Minibinder changes against a mycobacterial PaaX-like protein

The site on this target, a PaaX-like N-terminal domain-containing protein from Mycobacteriaceae, is crowded with arginines and other polar side chains. Such groups are well solvated, so a binder has to make up for the water it displaces while fitting around long, flexible, charged residues. The binder here is a helical design of 68 residues. All structures are computer models, and every effect on binding is predicted from them rather than measured.

Target sequence: MNESLLLRGTELRYVLTMQLFRHGPATVGELAEALAQHGFAVGGRTSKSISDALRWEMGHGRVRRLRRGRYGPGWMPRGTEHRIHTRELALRDQAKCRSEPGTLPPATTGPLA

Starting binder sequence: MSEFEAYYFYVVEYYLYRYLKNRLIEELRRRGEGSRRGIRAMLNRLEELFDSLTPYEIVALAIYVAAQ

Predicted starting complex, target first:
């Protein structure tokens, strides 16, 4: 019954990109399931929001379309990869904290990375 | 792009991003806006900026910042 962390803008893009780099090619449906398993939520229509985020990442070359409905990792410079991965890890940690109601009070300070 | 150039751009982006992030967090805290939500919103804006820049523009930004 825990609340999921709603991903916004770059947050959704980066979590999706890192999912593909970490685990390889996936469909939109598989990506949606992976996000939910990590405690993330997607605003609006899930499939459309994911597809739009992937299109953005394809414009940057970080994601590539393998065929209709199936996407894979593309390429990014090492500094960009580090930046995006660091942000994705912080988001995963934030989602984990929301899924543990006993620690919900804001007294806990997490890493900012 | 050679391996040397790729490493150079990696180092510049890495340190510039860390520098700007730390400076912006300090500024938010000075203004009393350093809540978890405020920092998250700032990080999103910083990420949008970096995503809007080419590697050469990131280097140009780093030079500008170093001159301040």
């Amino acid at each position: 019954m825990n609340e999921s962390l709603l991903l916004r803008g770059t947050e959704l893009r980066y979590v999706l990109t890192m999912q593909l780099f970490r685990h390889g090619p996936a469909t939109v449906g598989e990506l949606a399931e992976a996000l939910a398993q990590h405690g993330f939520a997607v605003g609006g229509r899930t499939s459309k929001s994911i597809s739009d985020a992937l299109r953005w990442e394809m414009g940057h070359g970080r994601v590539r379309r393998l065929r209709r409905g199936r996407y894979g990792p593309g390429w990014m410079p090492r500094g960009t990869e580090h930046r995006i991965h660091t942000r994705e890890l912080a988001l995963r940690d934030q989602a984990k904290c929301r899924s543990e109601p006993g620690t919900l009070p804001p007294a806990t300070t997490g890493p900012l990375a | 792009m050679s391996e040397f150039e790729a490493y150079y751009f990696y180092v510049v982006e890495y340190y510039l991003y860390r520098y700007l992030k730390n400076r912006l967090i300090e500024e938010l805290r000075r203004r009393g806006e350093g809540s978890r939500r405020g920092i998250r919103a700032m990080l999103n804006r910083l990420e949008e900026l970096f995503d809007s820049l080419t590697p050469y523009e990131i280097v140009a930004l780093a030079i500008y910042v170093a001159a301040q």

At the start, binder helix 1 lies against the target stretch from Arg78 to Arg83, while helix 2 covers the target's N-terminal region and reaches its Arg62, Arg83 and Arg87. Each mutant is made from, and compared with, the template, meaning the best design so far. All changes are in the binder.

Mutant 1. Glu47 to Asp shortens a helix 2 side chain that rests against target Thr10, Tyr14 and Arg83, hydrogen-bonding to the tyrosine and forming a salt bridge with the arginine. The change is predicted to stabilize the complex. Asp47 gives up the hydrogen bond to target Tyr14 but pairs with target Arg87 as well as Arg83. The shorter reach probably places the same charge better between these arginines. Asp47 is carried forward.

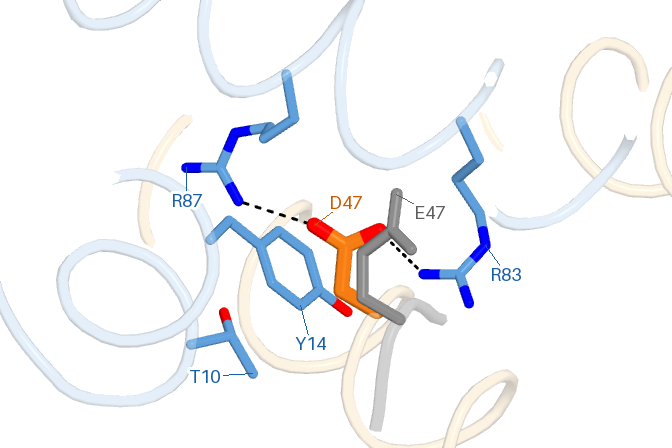
Glu47 to Asp, with the old side chain in gray, the new one in orange, and target Thr10, Tyr14, Arg83 and Arg87 in blue. Throughout, dashed lines are the polar contacts of just the one model drawn; the description keeps to bonds found in a majority of the models.

Mutant 2. Arg36 to Glu and Arg37 to Glu reverse neighboring charges early in helix 2. Arg36 only grazes target Gln94 and Cys97, and Arg37 has no consistent partner. Together the changes are predicted to be advantageous. Glu36 forms a salt bridge with target Arg98, and Glu37 with target Arg8. Binder Asn44 also trades its hydrogen bond to target Glu11 for bonds to target Thr10 and the Arg8 backbone, while binder Arg40 comes near the like charge of target Arg98. A better charge match to a basic surface is the likely reason, though neither change can be credited separately. Both enter the template.

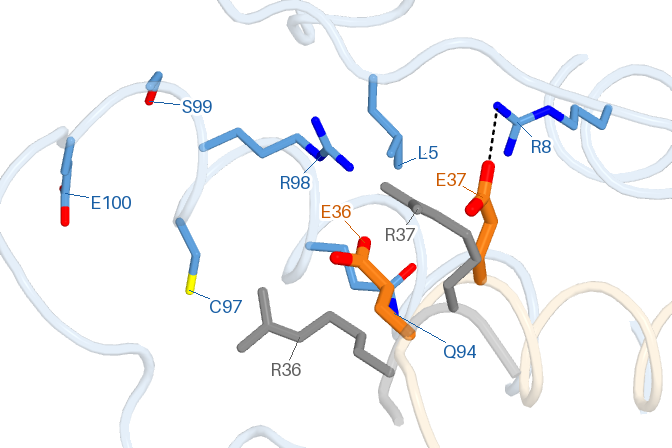
Arg36 to Glu and Arg37 to Glu, shown with target residues including Arg8, Gln94, Cys97 and Arg98.

Mutant 3. Tyr14 to Val, in binder helix 1, replaces a ring that lies against target His82. This is predicted to be advantageous. Val14 still meets the histidine, and hydrogen bonds appear from binder Glu13 to the target Thr80 backbone and from binder Glu36 to target Gln94. A compact nonpolar group may preserve the contact while letting the binder settle more snugly. The template now includes Val14.

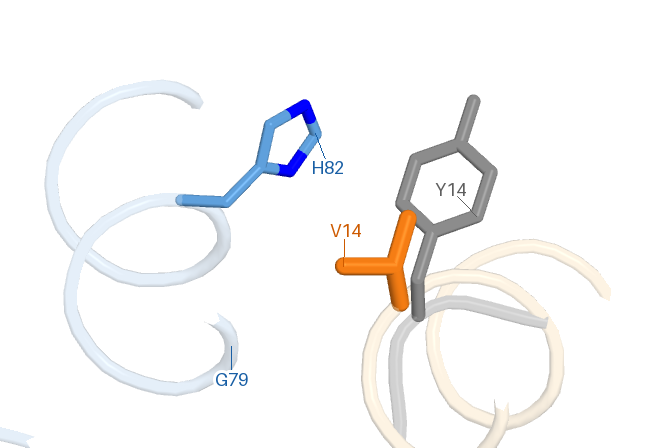
Binder Tyr14 to Val beside target Gly79 and His82.

Mutant 4. Val14 to Leu is combined with Phe50 to Ser. In the template, the valine touches target His82 and the phenylalanine, on helix 2, lies against target Arg83. The pair is predicted to destabilize the complex severely. Both new residues keep those partners, while binder Asn44 shifts from target Arg8 and Thr10 back to Glu11. Losing the aromatic cover over the arginine could be costly, as could a poorer fit of leucine, but the effects cannot be separated. Neither change is kept.

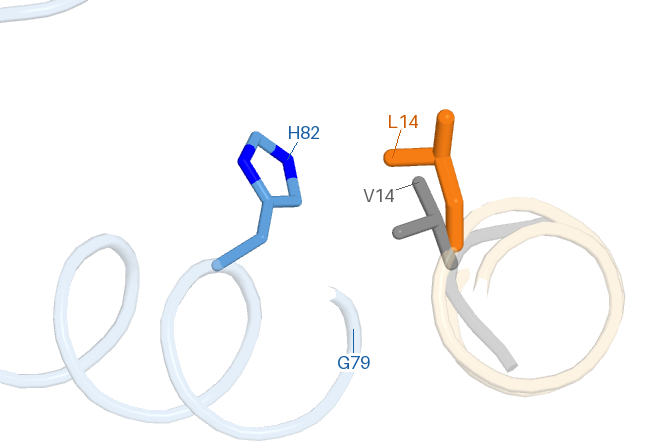
Val14 to Leu with target Gly79 and His82.

Mutant 5. Arg18 to Glu reverses the charge of a helix 1 residue that has no lasting contact with the target. The change is predicted to be neutral. Glu18 only brushes target Thr86 and finds no salt bridge, which suggests that extra negative charge does little without a partner in reach. The template keeps Arg18.

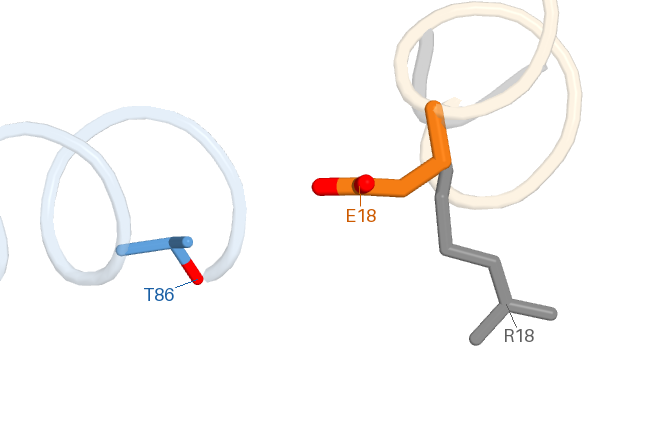
Arg18 to Glu near target Thr86.

Mutant 6. Glu13 to Gln and Glu48 to Trp remove an acid from each of helices 1 and 2. Glu13 sits against target Gly79 and Thr80, hydrogen-bonds to that threonine and pairs with target Arg83. Glu48 touches target Thr10 and pairs with target Arg13. The combination is predicted to be highly damaging, and the binder can no longer be placed reliably on the target. Lost salt bridges are a plausible cause, with the bulk of tryptophan perhaps adding to it. The template is unchanged.

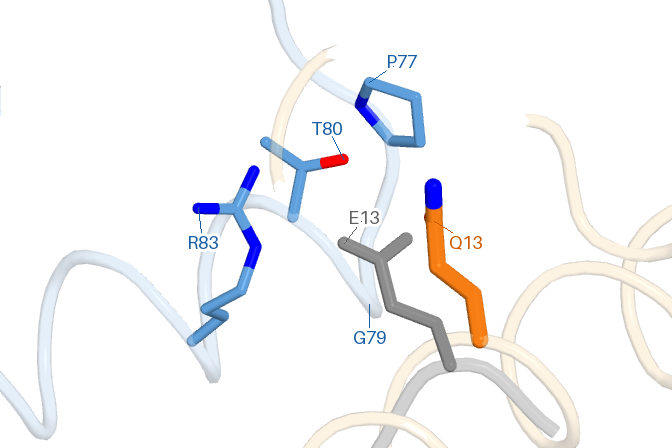
Glu13 to Gln, overlaid on the template's pose, with target Pro77, Gly79, Thr80 and Arg83.

Mutant 7. Asp47 to Pro alters the residue that links target Arg83 and Arg87, touches target Tyr14 and, in the current template, hydrogen-bonds to target Thr10. Strong destabilization is predicted, with no dependable model of the bound state. Proline has no charge to offer and lacks the backbone NH that a helix uses for hydrogen bonding, so it probably both removes the salt bridges and distorts helix 2. Asp47 stays.

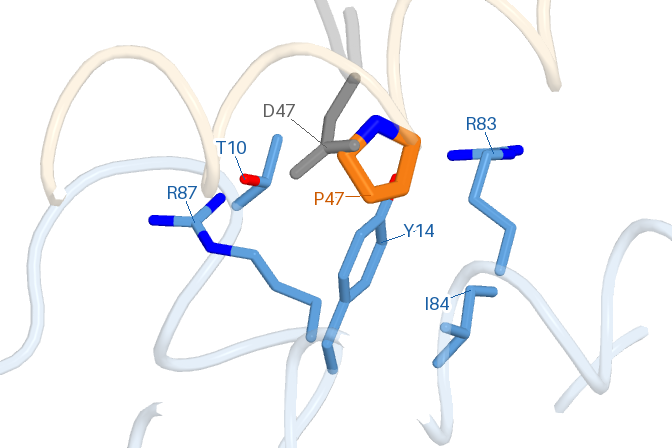
Asp47 to Pro, superimposed on the template's pose, among target Thr10, Tyr14, Arg83, Ile84 and Arg87.

Mutant 8. Glu48 to Gln puts an amide in place of the carboxylate that lies by target Thr10 and forms a salt bridge with target Arg13. This is predicted to be very damaging. The binder's placement becomes uncertain, so new contacts cannot be described. Because glutamine is almost the same size and shape as glutamate, the result points to the negative charge as the important feature here. The template retains Glu48.

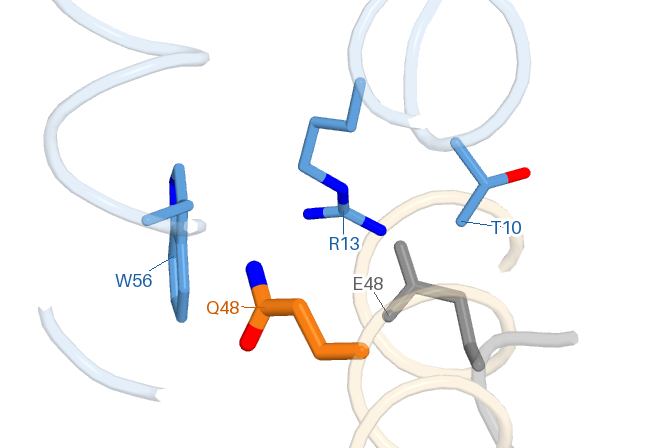
Glu48 to Gln with target Thr10, Arg13 and Trp56.

Mutant 9. Leu43 to Tyr enlarges a helix 2 side chain that leans on target Arg87. The change is predicted to be tolerated, with no clear gain. Tyr43 keeps that contact and reaches target Pro111, but neighboring binder Asn44 rearranges, gaining a hydrogen bond to the target Thr10 backbone and losing those to target Arg8 and Arg87. The gains and losses may cancel, and Leu43 remains.

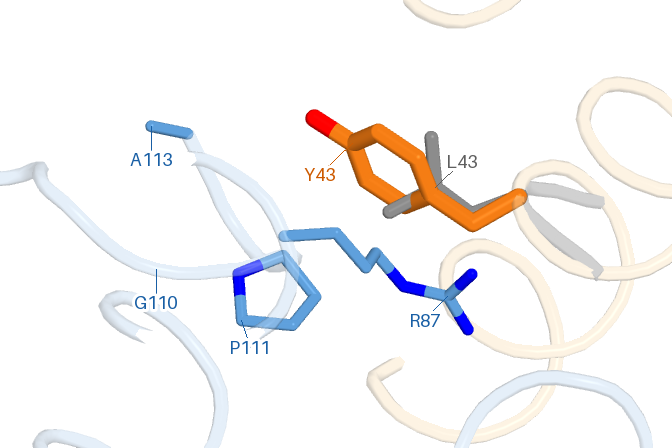
Leu43 to Tyr beside target Arg87, Gly110, Pro111 and Ala113.

Mutant 10. Leu43 to Glu places an acid at the same contact with target Arg87. The predicted stability of the complex is essentially unchanged. Glu43 lies along the arginine and adds a salt bridge to it. That attraction may only repay the cost of desolvating the carboxylate, especially as binder Asp47 already pairs with this arginine. The change is not adopted.

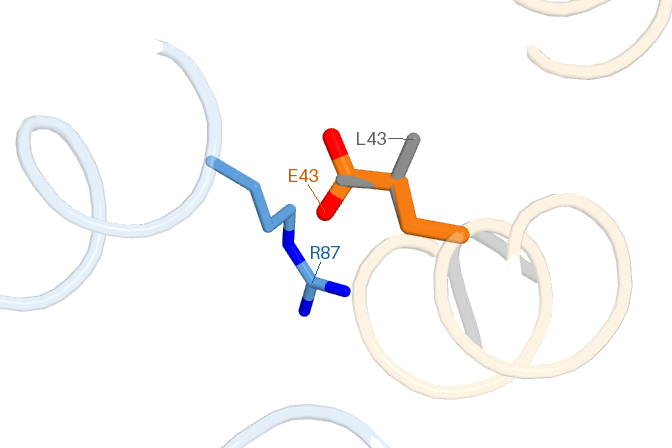
Leu43 to Glu next to target Arg87.

Mutant 11. Ser35 to Thr adds a methyl group in the loop before helix 2, where the serine makes no regular contact with the target. The effect is predicted to be negligible. Thr35 finds no partner either, which probably explains the indifference. Ser35 is kept.

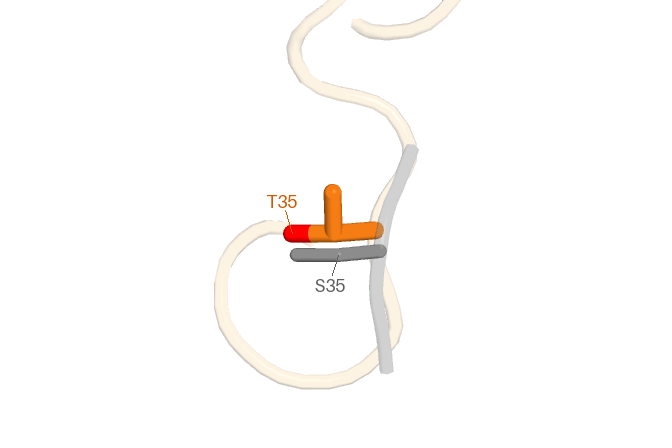
Ser35 to Thr, with no target residue close enough to be drawn.

Mutant 12. Tyr7 to Gln comes with Asn44 to Trp. Tyr7, on helix 1, just reaches target Arg78, whereas Asn44 touches target Glu11 and hydrogen-bonds to target Thr10, Arg87 and the Arg8 backbone. The pair is predicted to be tolerated, without benefit. Gln7 hydrogen-bonds to target Arg78, Trp44 spreads over target Arg8, Gly9 and Thr10, and binder Asp47 loses its salt bridge to target Arg83. The new contacts may offset the lost polar ones, though each change's share is unknown. The template stands.

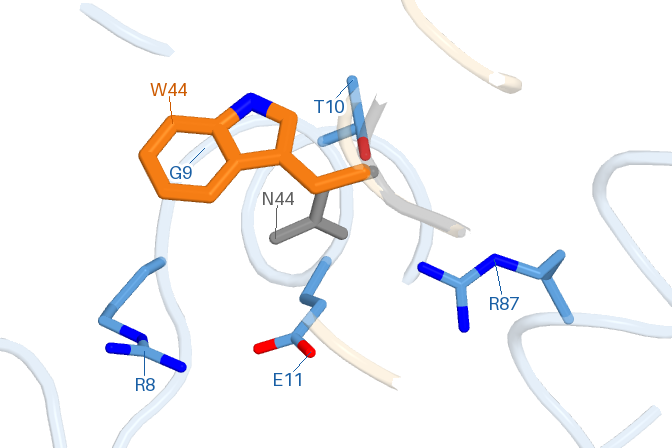
Asn44 to Trp with target Arg8, Gly9, Thr10, Glu11 and Arg87.

Mutant 13. Tyr17 to Lys and Leu43 to Tyr replace residues that rest on target Arg83 and Arg87, respectively. This mutant is predicted to destabilize the complex greatly, and no trustworthy bound arrangement emerges. Since Tyr43 alone is tolerated in mutant 9, suspicion falls on Lys17, which removes a ring and brings positive charge toward target Arg83. An effect of the combination cannot be excluded. Both changes are dropped.

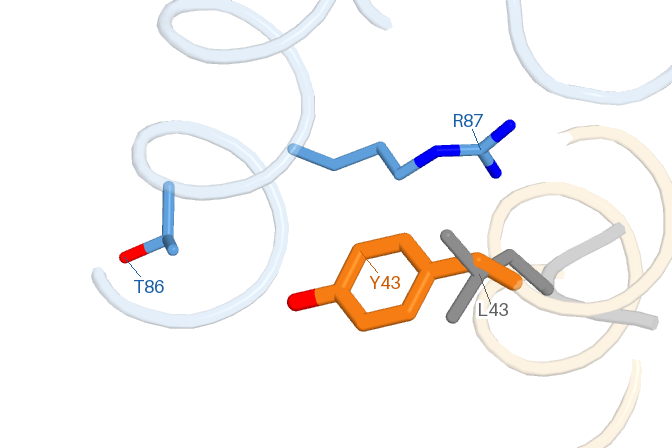
Leu43 to Tyr, laid over the template's pose, with target Thr86 and Arg87.

Mutant 14. Glu36 to Ala and Asp51 to Ile make acidic positions at opposite ends of helix 2 nonpolar. Glu36 hydrogen-bonds to target Gln94, while Asp51 pairs with target Arg13, Arg62 and Arg83 and hydrogen-bonds to target Tyr14. The changes are predicted to be severely damaging. The binder sits differently, with Ala36 out of steady contact and Ile51 against target Tyr14, Arg83, Ile84 and Arg87, its backbone bonded to target Arg62. Nonpolar contact probably cannot replace a carboxylate in this arginine cluster, although Ala36 may contribute to the loss. Both acids stay in the template.

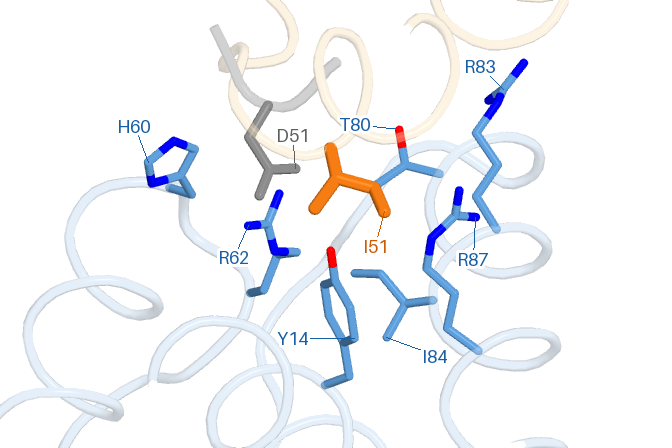
Asp51 to Ile among target residues including Tyr14, Arg62, Arg83, Ile84 and Arg87.

Mutant 15. Val14 to Ser makes the side chain facing target His82 smaller and polar. The change is predicted to be damaging. Ser14 only skims target Gly79 and His82. Taken with mutant 3, this suggests that the position needs enough nonpolar surface to meet the histidine, but less bulk than tyrosine. Val14 is retained.

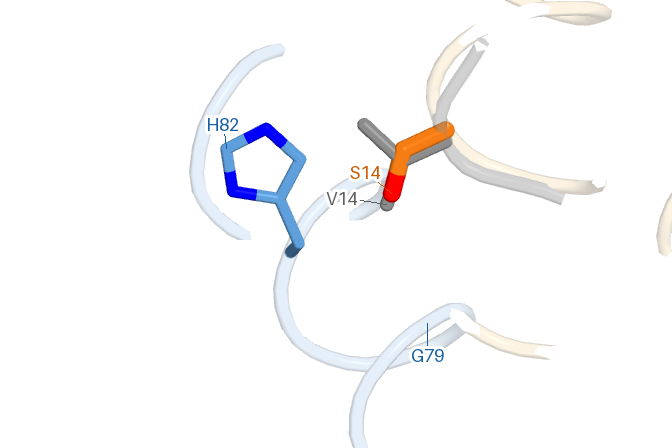
Val14 to Ser facing target Gly79 and His82.

Mutant 16. Tyr7 to Phe removes the hydroxyl from a ring in marginal contact with target Arg78. It is predicted neither to stabilize nor to destabilize the complex. Phe7 makes the same glancing contact, and binder Lys21 picks up a hydrogen bond to the target Ala113 backbone. The hydroxyl appears to matter little, and the template is left as it is.

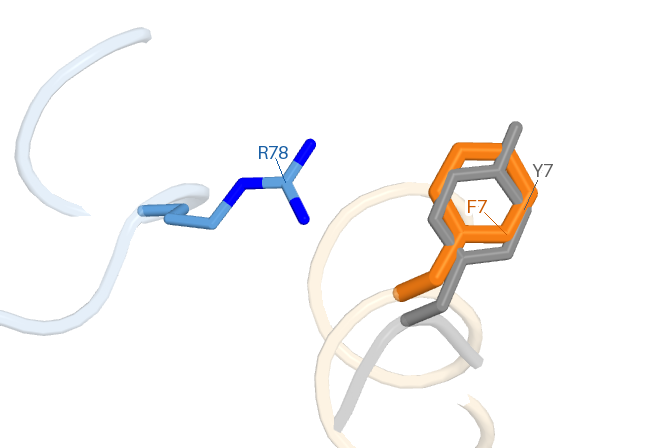
Tyr7 to Phe near target Arg78.

The best design in the series is mutant 3, which carries Tyr14 to Val, Arg36 to Glu, Arg37 to Glu and Glu47 to Asp. It is predicted to form a far more favorable complex than the starting binder, and its interface is modelled with confidence.

Final binder sequence: MSEFEAYYFYVVEVYLYRYLKNRLIEELRRRGEGSEEGIRAMLNRLDELFDSLTPYEIVALAIYVAAQ

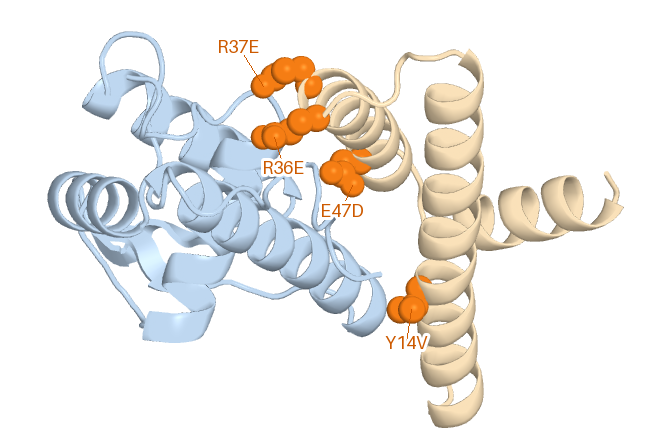
The whole final complex, with the target in pale blue, the binder in pale orange and the side chains that differ from the start as orange spheres.

Against this target, the predictions favor carboxylates placed directly against arginines. On binder helix 2, Asp47 meets target Arg83 and Arg87, Glu48 meets target Arg13, and Asp51 sits among target Arg13, Arg62 and Arg83. Binder Glu13 reaches target Arg83 from helix 1. The evidence is cleanest for Asp47 and Glu48, since the others are changed only in pairs. Glutamates at binder positions 36 and 37 are jointly preferred to arginines, but added acids at 18 or 43 bring no predicted gain.

Around these charges, the models favor a compact nonpolar residue such as valine at binder position 14 and, less certainly, aromatic rings at 17 and 50 against target Arg83. Binder positions 7, 18, 35 and 43 accept some variation, and 44 may do so too. The predictions argue against neutralizing the central acids, putting proline at 47, shrinking 14 to serine and, probably, bringing positive charge toward target Arg83.